# Fitting a nanobody to a RelE/ParE family toxin

The target was a type II toxin-antitoxin system RelE/ParE family toxin from Flavobacteriaceae: MGFKVLMLREAVVELHVAECYFASKNLSREFLNDFARQLQFLKTTPYSFQVRYRGIRTLNFEQFNYSIHYKVDEEEVVIYRILNQRQNF

The starting binder was a nanobody (VHH): QVKLQQSGGGLVQPGGSLRLSCAASESISNFKRIGWYRQAPGNQRELVATIYLGDVLYYADSVKGRFTISRDNAKNTVYLQMNNLEPGDTAVYYCNLGRSLTTPSDGSYWGQGTQVTVSS

Computed backbone of the complex, before any changes:
């Protein structure tokens, strides 16, 4: 039994911006592969990662300086943001 | 060149359901973005639902909880199940498959469009 993963519009935009940025550096495939690896954790063990505040959890990319900010509700994971860690608020 | 053939629309009463299909001429497993858009007369085309990287879902707020996007890789077909339809869902629906993640403009393919009419 796995979790359904959804993205909010803001996260969709942020993922697109990052994909375009890394495409200019010939790294978009590697970036998206890292994202896909993190998605496997969200689909299977989303509770395993730190809660920061108000139920929001963060999951860091392995090879890129980015984090996925998400919540878990029943069997759904909702990705709120995909942010560069140096610009974490 | 990928060809997309849509089917499944029509006229339905409010509260009814329809299932849209979009059959591709080649494997859909290689597309990074699989989505449905709609356009009502006089309006801009809007994104309804998307599958990214085969697994991650997006739904517009107006359809969340009522619409479900899915796919069958063996049949190279994308589906949109539309439940509890409202008059505001009346539009031409388009499937779109893209090799880039989030932008339909470059390297993407459009179906011919399917009319959905919800009469009150």
């Amino acid at each position: 039994m796995g979790f359904k993963v959804l993205m909010l519009r803001e996260a969709v935009v942020e993922l697109h911006v990052a994909e375009c940025y890394f495409a200019s550096k010939n790294l978009s495939r590697e970036f998206l592969n890292d994202f896909a690896r993190q998605l496997q954790f969200l689909k299977t063990t989303p509770y395993s990662f730190q809660v920061r505040y108000r139920g929001i959890r963060t999951l860091n990319f392995e090879q890129f300086n980015y984090s996925i900010h998400y919540k878990v509700d029943e069997e759904e994971v909702v990705i709120y943001r995909i942010l560069n860690q140096r610009q974490n608020f | 060149q990928v060809k997309l053939q849509q089917s499944g629309g029509g006229l339905v009463q409010p509260g009814g359901s329809l299932r849209l299909s979009c059959a591709a001429s080649e494997s859909i497993s290689n597309f990074k973005r699989i989505g449905w858009y709609r356009q009502a007369p006089g309006n801009q085309r809007e994104l309804v639902a998307t599958i990214y990287l085969g697994d991650v879902l997006y739904y517009a707020d107006s359809v969340k909880g009522r619409f479900t996007i899915s796919r069958d890789n063996a049949k190279n077909t994308v589906y949109l199940q539309m439940n509890n339809l409202e008059p505001g869902d009346t539009a031409v629906y388009y499937c779109n498959l893209g090799r880039s993640l989030t932008t339909p403009s470059d390297g993407s393919y459009w179906g011919q469009g399917t009319q959905v009419t919800v009469s009150s």

The site comprised a target strand (K4 to M7), the loop residue L8, and helical surfaces running from R9 to E19 and from L32 to K43. The binder's CDR2 paired with the strand and reached the helices, while CDR1 and CDR3 added flanking contacts. Residues are numbered sequentially along each chain, not by an antibody scheme.

All structures and binding changes here were computed from predicted interfaces, not measured. Each trial was built on and compared with the current lead, initially the starting binder.

## CDR2 and its flanking contacts

Trial 1 made Y58V+L101R, and the modelled interface deteriorated sharply. Binder Y58 in CDR2 had rested against target R9 and V12, while L101 in CDR3 met target L15 and E19, its backbone hydrogen-bonding to E19. The variant could not be placed reliably. Losing an aromatic ring and putting charge beside a leucine could both have contributed.

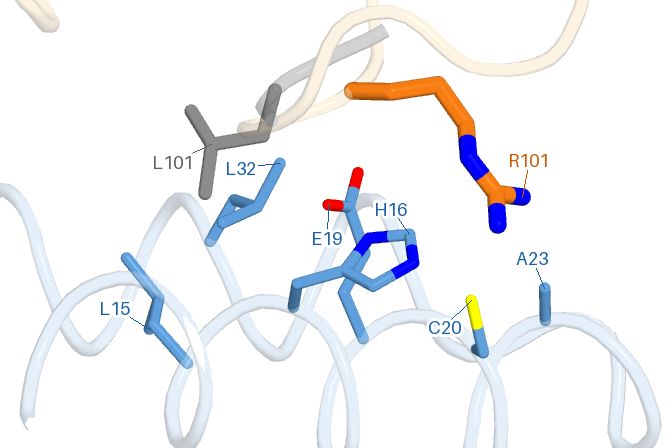
L101R is shown near target L15, E19 and L32, with the old side chain gray, the new one orange and target residues blue. Dashes in these pictures mark polar contacts in a single prediction; only those that persist from model to model count as bonds in the text.

In trial 2, Y52T+T103Q was predicted to impair binding severely. Binder Y52 had covered the nonpolar target residues M7 and V12, whereas T103 only grazed target H16. No dependable pose emerged, perhaps because threonine was too short to replace the ring.

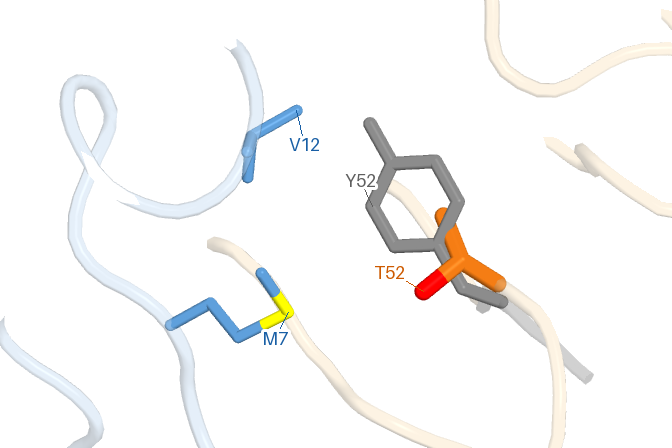
Y52T is shown beside target M7 and V12.

With L57P alone, in trial 3, the modelled interaction became far weaker. Binder L57 had leaned on target K4 and formed backbone hydrogen bonds with target V5 and M7, like an extra strand in a sheet. Proline lacks an amide hydrogen and restricts the backbone, which probably broke this pairing and left the pose uncertain.

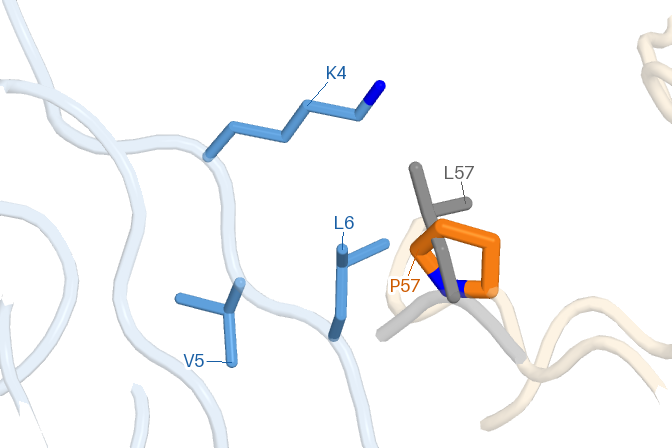
L57P is shown alongside target K4, V5 and L6.

Trial 4 combined L53T+D55S+L57P+Y58N and was predicted to diminish binding greatly. Besides repeating the proline, it replaced binder side chains that had touched target F35 (L53), formed a salt bridge with target K43 (D55), and covered target R9 and V12 (Y58). The complex was unresolved, and L57P by itself could have accounted for that.

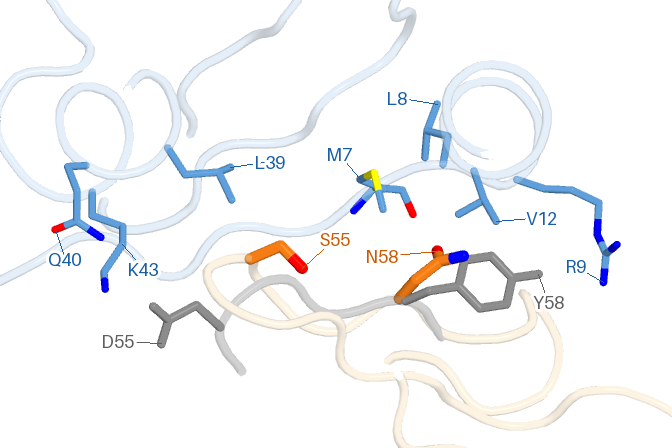
Y58N and D55S are overlaid on the earlier pose, near target R9, V12 and K43.

L53A+Y59N followed in trial 5, and the modelled interface deteriorated badly. Binder L53 had contacted target F35, and Y59 had lain against target L6. Both replacements offered less nonpolar surface, but without a trustworthy pose neither could be singled out.

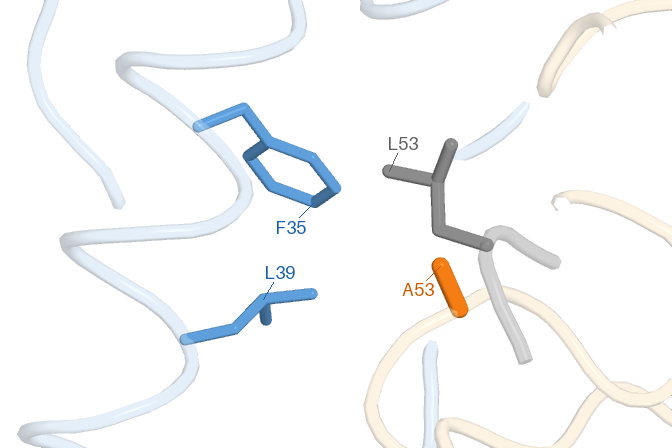
L53A is shown near target F35 and L39.

Trial 6, Y52P+L53M+D55G+S100D, gave a much weaker modelled interaction and no settled placement. The binder lost the ring over target M7 and V12 and the charge paired with target K43, while its contact with target F35 was also edited. Binder S100 had skimmed target E19, so aspartate there may have added repulsion.

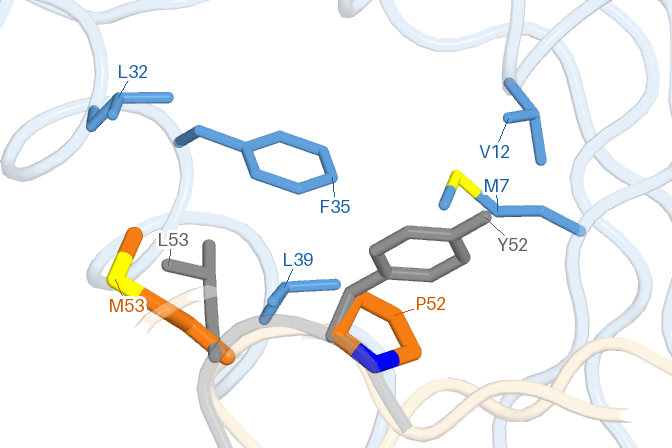
Y52P and L53M are laid onto the earlier pose, near target M7, V12 and F35.

## The CDR1 and CDR3 edges

Trial 7 introduced K32L, and predicted binding stayed about the same. The binder's CDR1 lysine had rested against target L32, which its replacement only brushed. A more hydrophobic side chain apparently offered nothing when it made so little contact, and the edit was not kept.

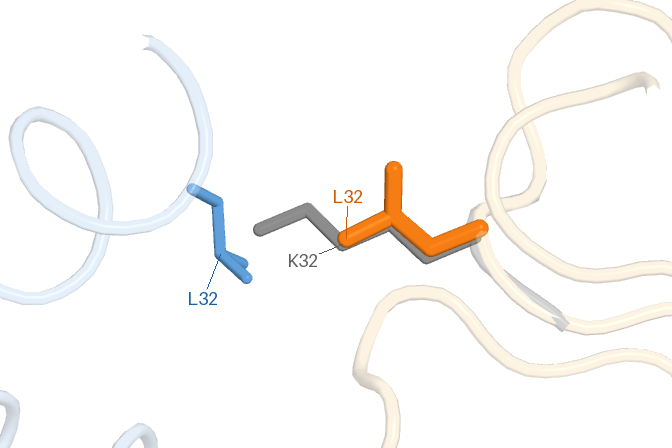
The binder edit K32L is shown beside target L32.

In trial 8, Y52F+D55H+Y58L+L101I was predicted to impair binding heavily. Binder positions 52, 58 and 101 remained able to make nonpolar contacts around target M7, V12 and L15, yet no reliable pose resulted. Altered shapes, missing hydroxyls and loss of the salt bridge to target K43 were all possible causes.

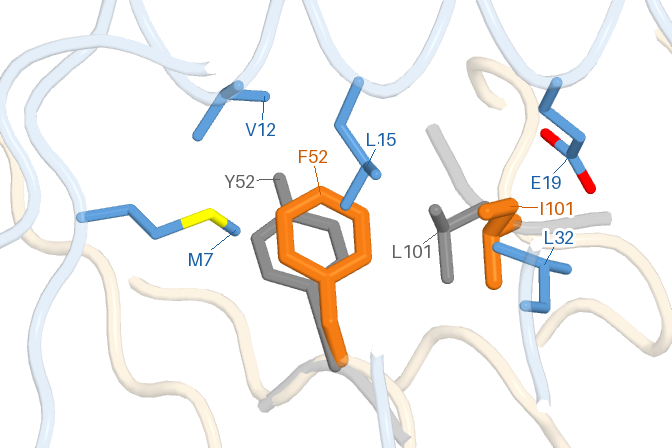
L101I and Y52F are superimposed on the earlier pose, near target M7, V12, L15 and E19.

The modelled interaction got weaker with L101H+T103Y in trial 9. Binder L101 had fitted against target L15 and E19, and T103 had only just reached target H16. Two rings may have suited this helical surface less well, although the uncertain pose left that unconfirmed.

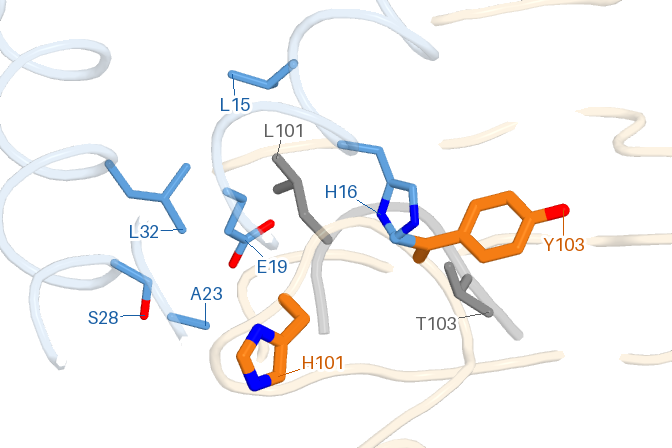
L101H and T103Y are shown near target L15, H16 and E19.

Trial 10 made Y52L+V56R+L101F+T102L, and the modelled interface deteriorated greatly. Binder V56 had sat among target V5, M7 and L39, an unfavorable setting for a long, charged arginine. The other edits altered contacts with target V12, L15 and H16, among others, so the lack of a credible pose could not be traced to one position.

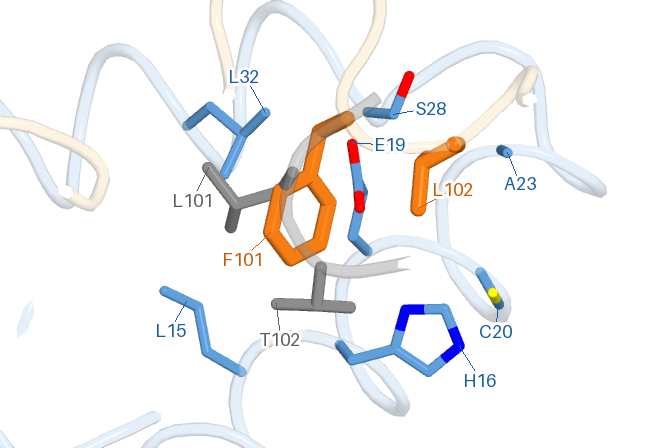
L101F and T102L are laid onto the earlier pose, near target L15, H16 and E19.

## The surface under positions 56 and 58

V56I+Y58K, in trial 11, was predicted to diminish binding steeply. Isoleucine added bulk where binder V56 had met target V5, M7 and L39, and lysine put a positive charge where Y58 had met target R9. Crowding and repulsion were both plausible, but the variant's position remained undetermined.

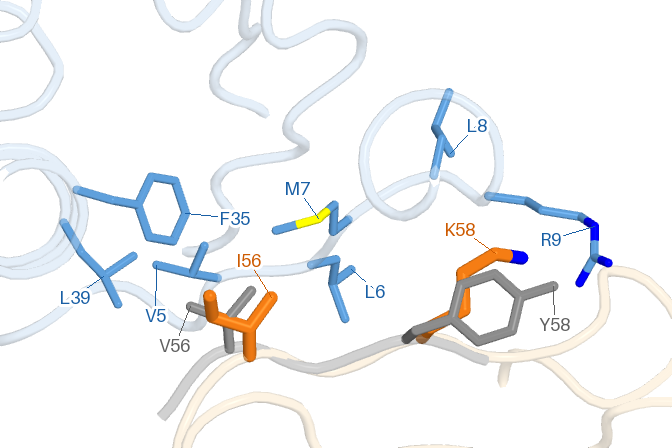
V56I and Y58K are shown near target V5, M7, R9 and L39.

Trial 12 brought together V56A+Y58I+Y59F+L101V, and the modelled interaction became much weaker. Every edit trimmed a contacting binder side chain, spanning the site from target L6 to E19. With no reliable structure, the individual effects could not be separated.

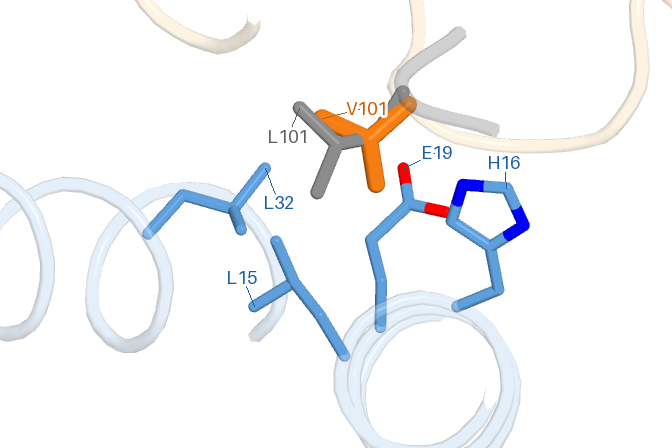
L101V is shown near target L15, H16, E19 and L32.

On its own in trial 13, Y58V was predicted to impair binding. The pose again became uncertain, suggesting that valine could not replace the broad tyrosine ring against target R9 and V12. The loss was smaller than in trial 1, implying that L101R had done additional harm there.

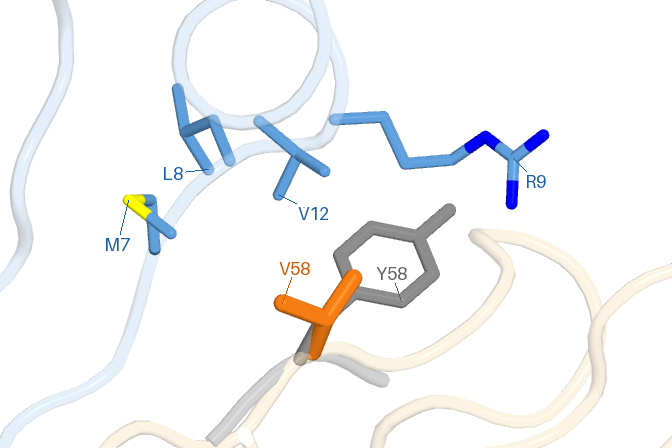
Y58V is shown beside target R9 and V12.

Trial 14 paired I34M+V56A, and the modelled interface improved greatly. Binder position 34 made no persistent target contact before or after. Binder A56 kept target M7 and L39 but released V5. Nearby, binder L53 exchanged target F35 for A36, and D55 no longer nestled against target K43.

A smaller residue at 56 may have let CDR2 settle differently, although an indirect effect of M34 could not be excluded. V56A had also appeared in trial 12, a reminder that a combination's outcome need not apply to each member. I34M+V56A became the current lead.

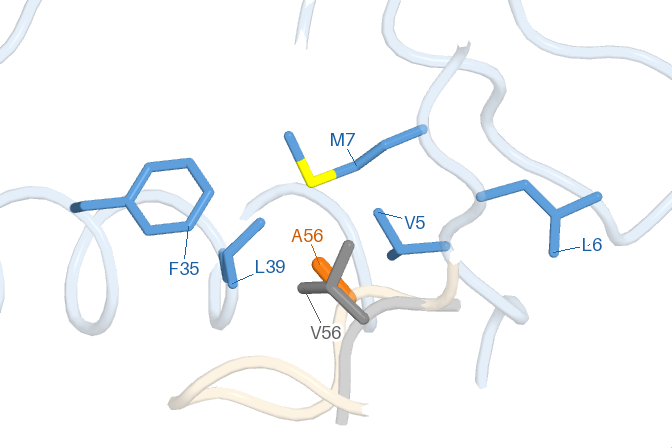
V56A is shown among target V5, M7, F35 and L39.

## The helical face around target L32

In trial 15, L53V alone was predicted to boost binding strongly. Binder L53 had by then been touching target L32 and A36, and valine retained only L32. The contacts did not explain the gain, though a compact, branched side chain may have fitted the loop better. The edit was carried forward.

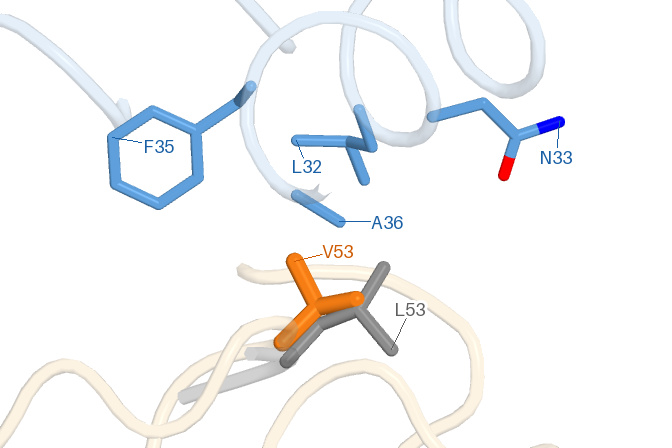
L53V is shown near target L32, F35 and A36.

The modelled interaction got weaker in trial 16, with V53G+Y58F+T102N+D106P. Binder G53 lost target L32 and merely skimmed F35, A36 and L39. Binder F58 still covered target R9 and V12 but lacked the hydrogen bond that Y58 made to R9 in the current lead. Binder N102 made only glancing contacts, and position 106 had no steady ones.

Elsewhere, binder A56 lost target F35 and Y59 lost target L6. New contacts from binder D55, a hydrogen bond to target Q40 and packing against K43, apparently did not compensate.

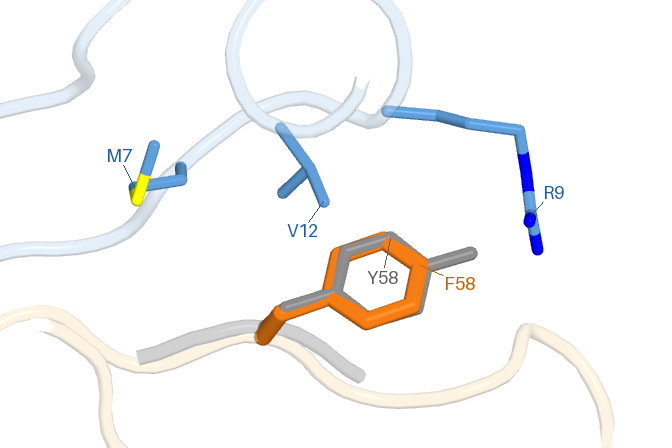
Y58F is shown near target M7, R9 and V12.

Trial 17 made K32N+R33I+T102N+P104S, and the modelled interface improved. Binder N32 stayed against target L32 but gave up the lysine's hydrogen bond to target N33. Binder I33 brushed target H16, N102 and S104 made no lasting target contact, and V53 gained target A36. These small shifts did not clearly explain the result or identify a responsible edit. All four were carried into the current lead.

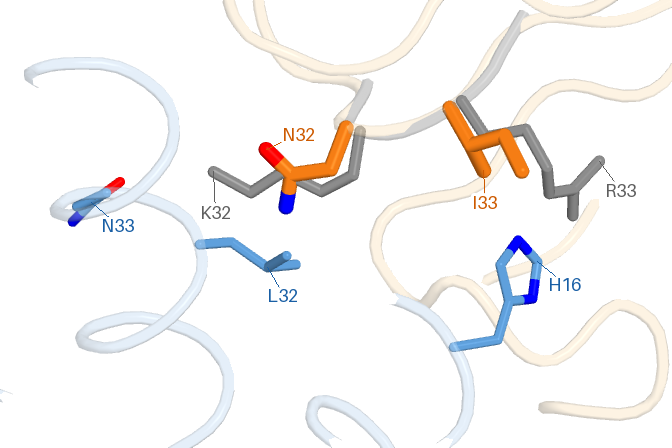
K32N and R33I are shown near target H16, L32 and N33.

## The contacts of the CDR2 turn

Y52T+D55R, in trial 18, was predicted to impair binding severely. In the current lead, binder Y52 spanned target M7, V12, L15 and H16 and hydrogen-bonded to H16, while D55 formed a salt bridge with target K43. Threonine probably lacked the reach, and arginine would have faced a like charge. No convincing pose was found.

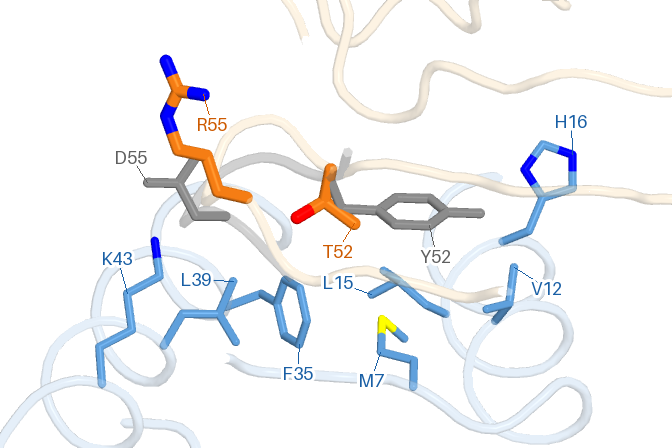
Y52T and D55R are shown near target M7, V12, H16 and K43.

Trial 19 combined Y52T+V53L+A56R+Y58P, and the modelled interaction became far weaker. It removed the binder's rings at 52 and 58, reversed the favorable L53V edit, and put arginine where A56 had fitted against target M7, F35 and L39. Any of these might have contributed to the unresolved pose.

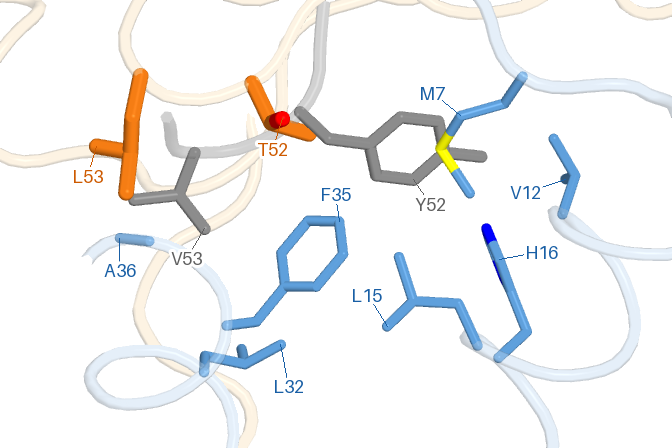
Y52T and V53L are overlaid on the earlier pose, near target M7, V12, L32 and A36.

## The resulting complex

The best design overall came from trial 17 and carried K32N+R33I+I34M+L53V+V56A+T102N+P104S. Its interface was confidently modelled, and its predicted binding was far better than at the start.

Its sequence was: QVKLQQSGGGLVQPGGSLRLSCAASESISNFNIMGWYRQAPGNQRELVATIYVGDALYYADSVKGRFTISRDNAKNTVYLQMNNLEPGDTAVYYCNLGRSLNTSSDGSYWGQGTQVTVSS

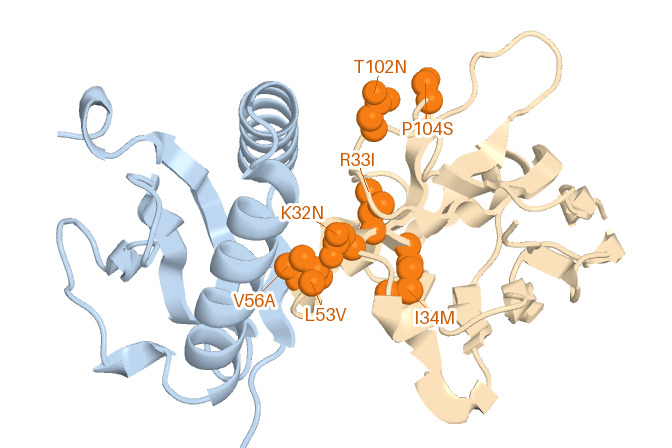
The final complex shows the target in pale blue, the binder in pale orange and the side chains that differ from the start as orange spheres.

## What this target wants from a binder

The predictions favored an interface centered on CDR2, with the backbone of binder L57 paired to target V5 and M7. Around it, they favored tyrosines: Y52 across target M7, V12, L15 and H16, Y58 over R9 and V12, and Y59 against L6. Only position 58 among these was tested alone.

Between the rings, the preferred side chains were compact and nonpolar: binder V53 against target L32 and A36, and A56 against M7, F35 and L39. Acidic binder D55 complemented target K43. In CDR3, L101 covered target L15, H16, E19 and L32, while S100 hydrogen-bonded to E19. Binder position 32 was more tolerant, accommodating lysine, leucine or asparagine.

The clearest things to avoid were proline at 57, valine at 58 and a return to leucine at 53. Combined edits also argued, less directly, against replacing Y52 or L101, enlarging position 56, stripping position 53 to glycine, or placing positive charge at 55 or 58.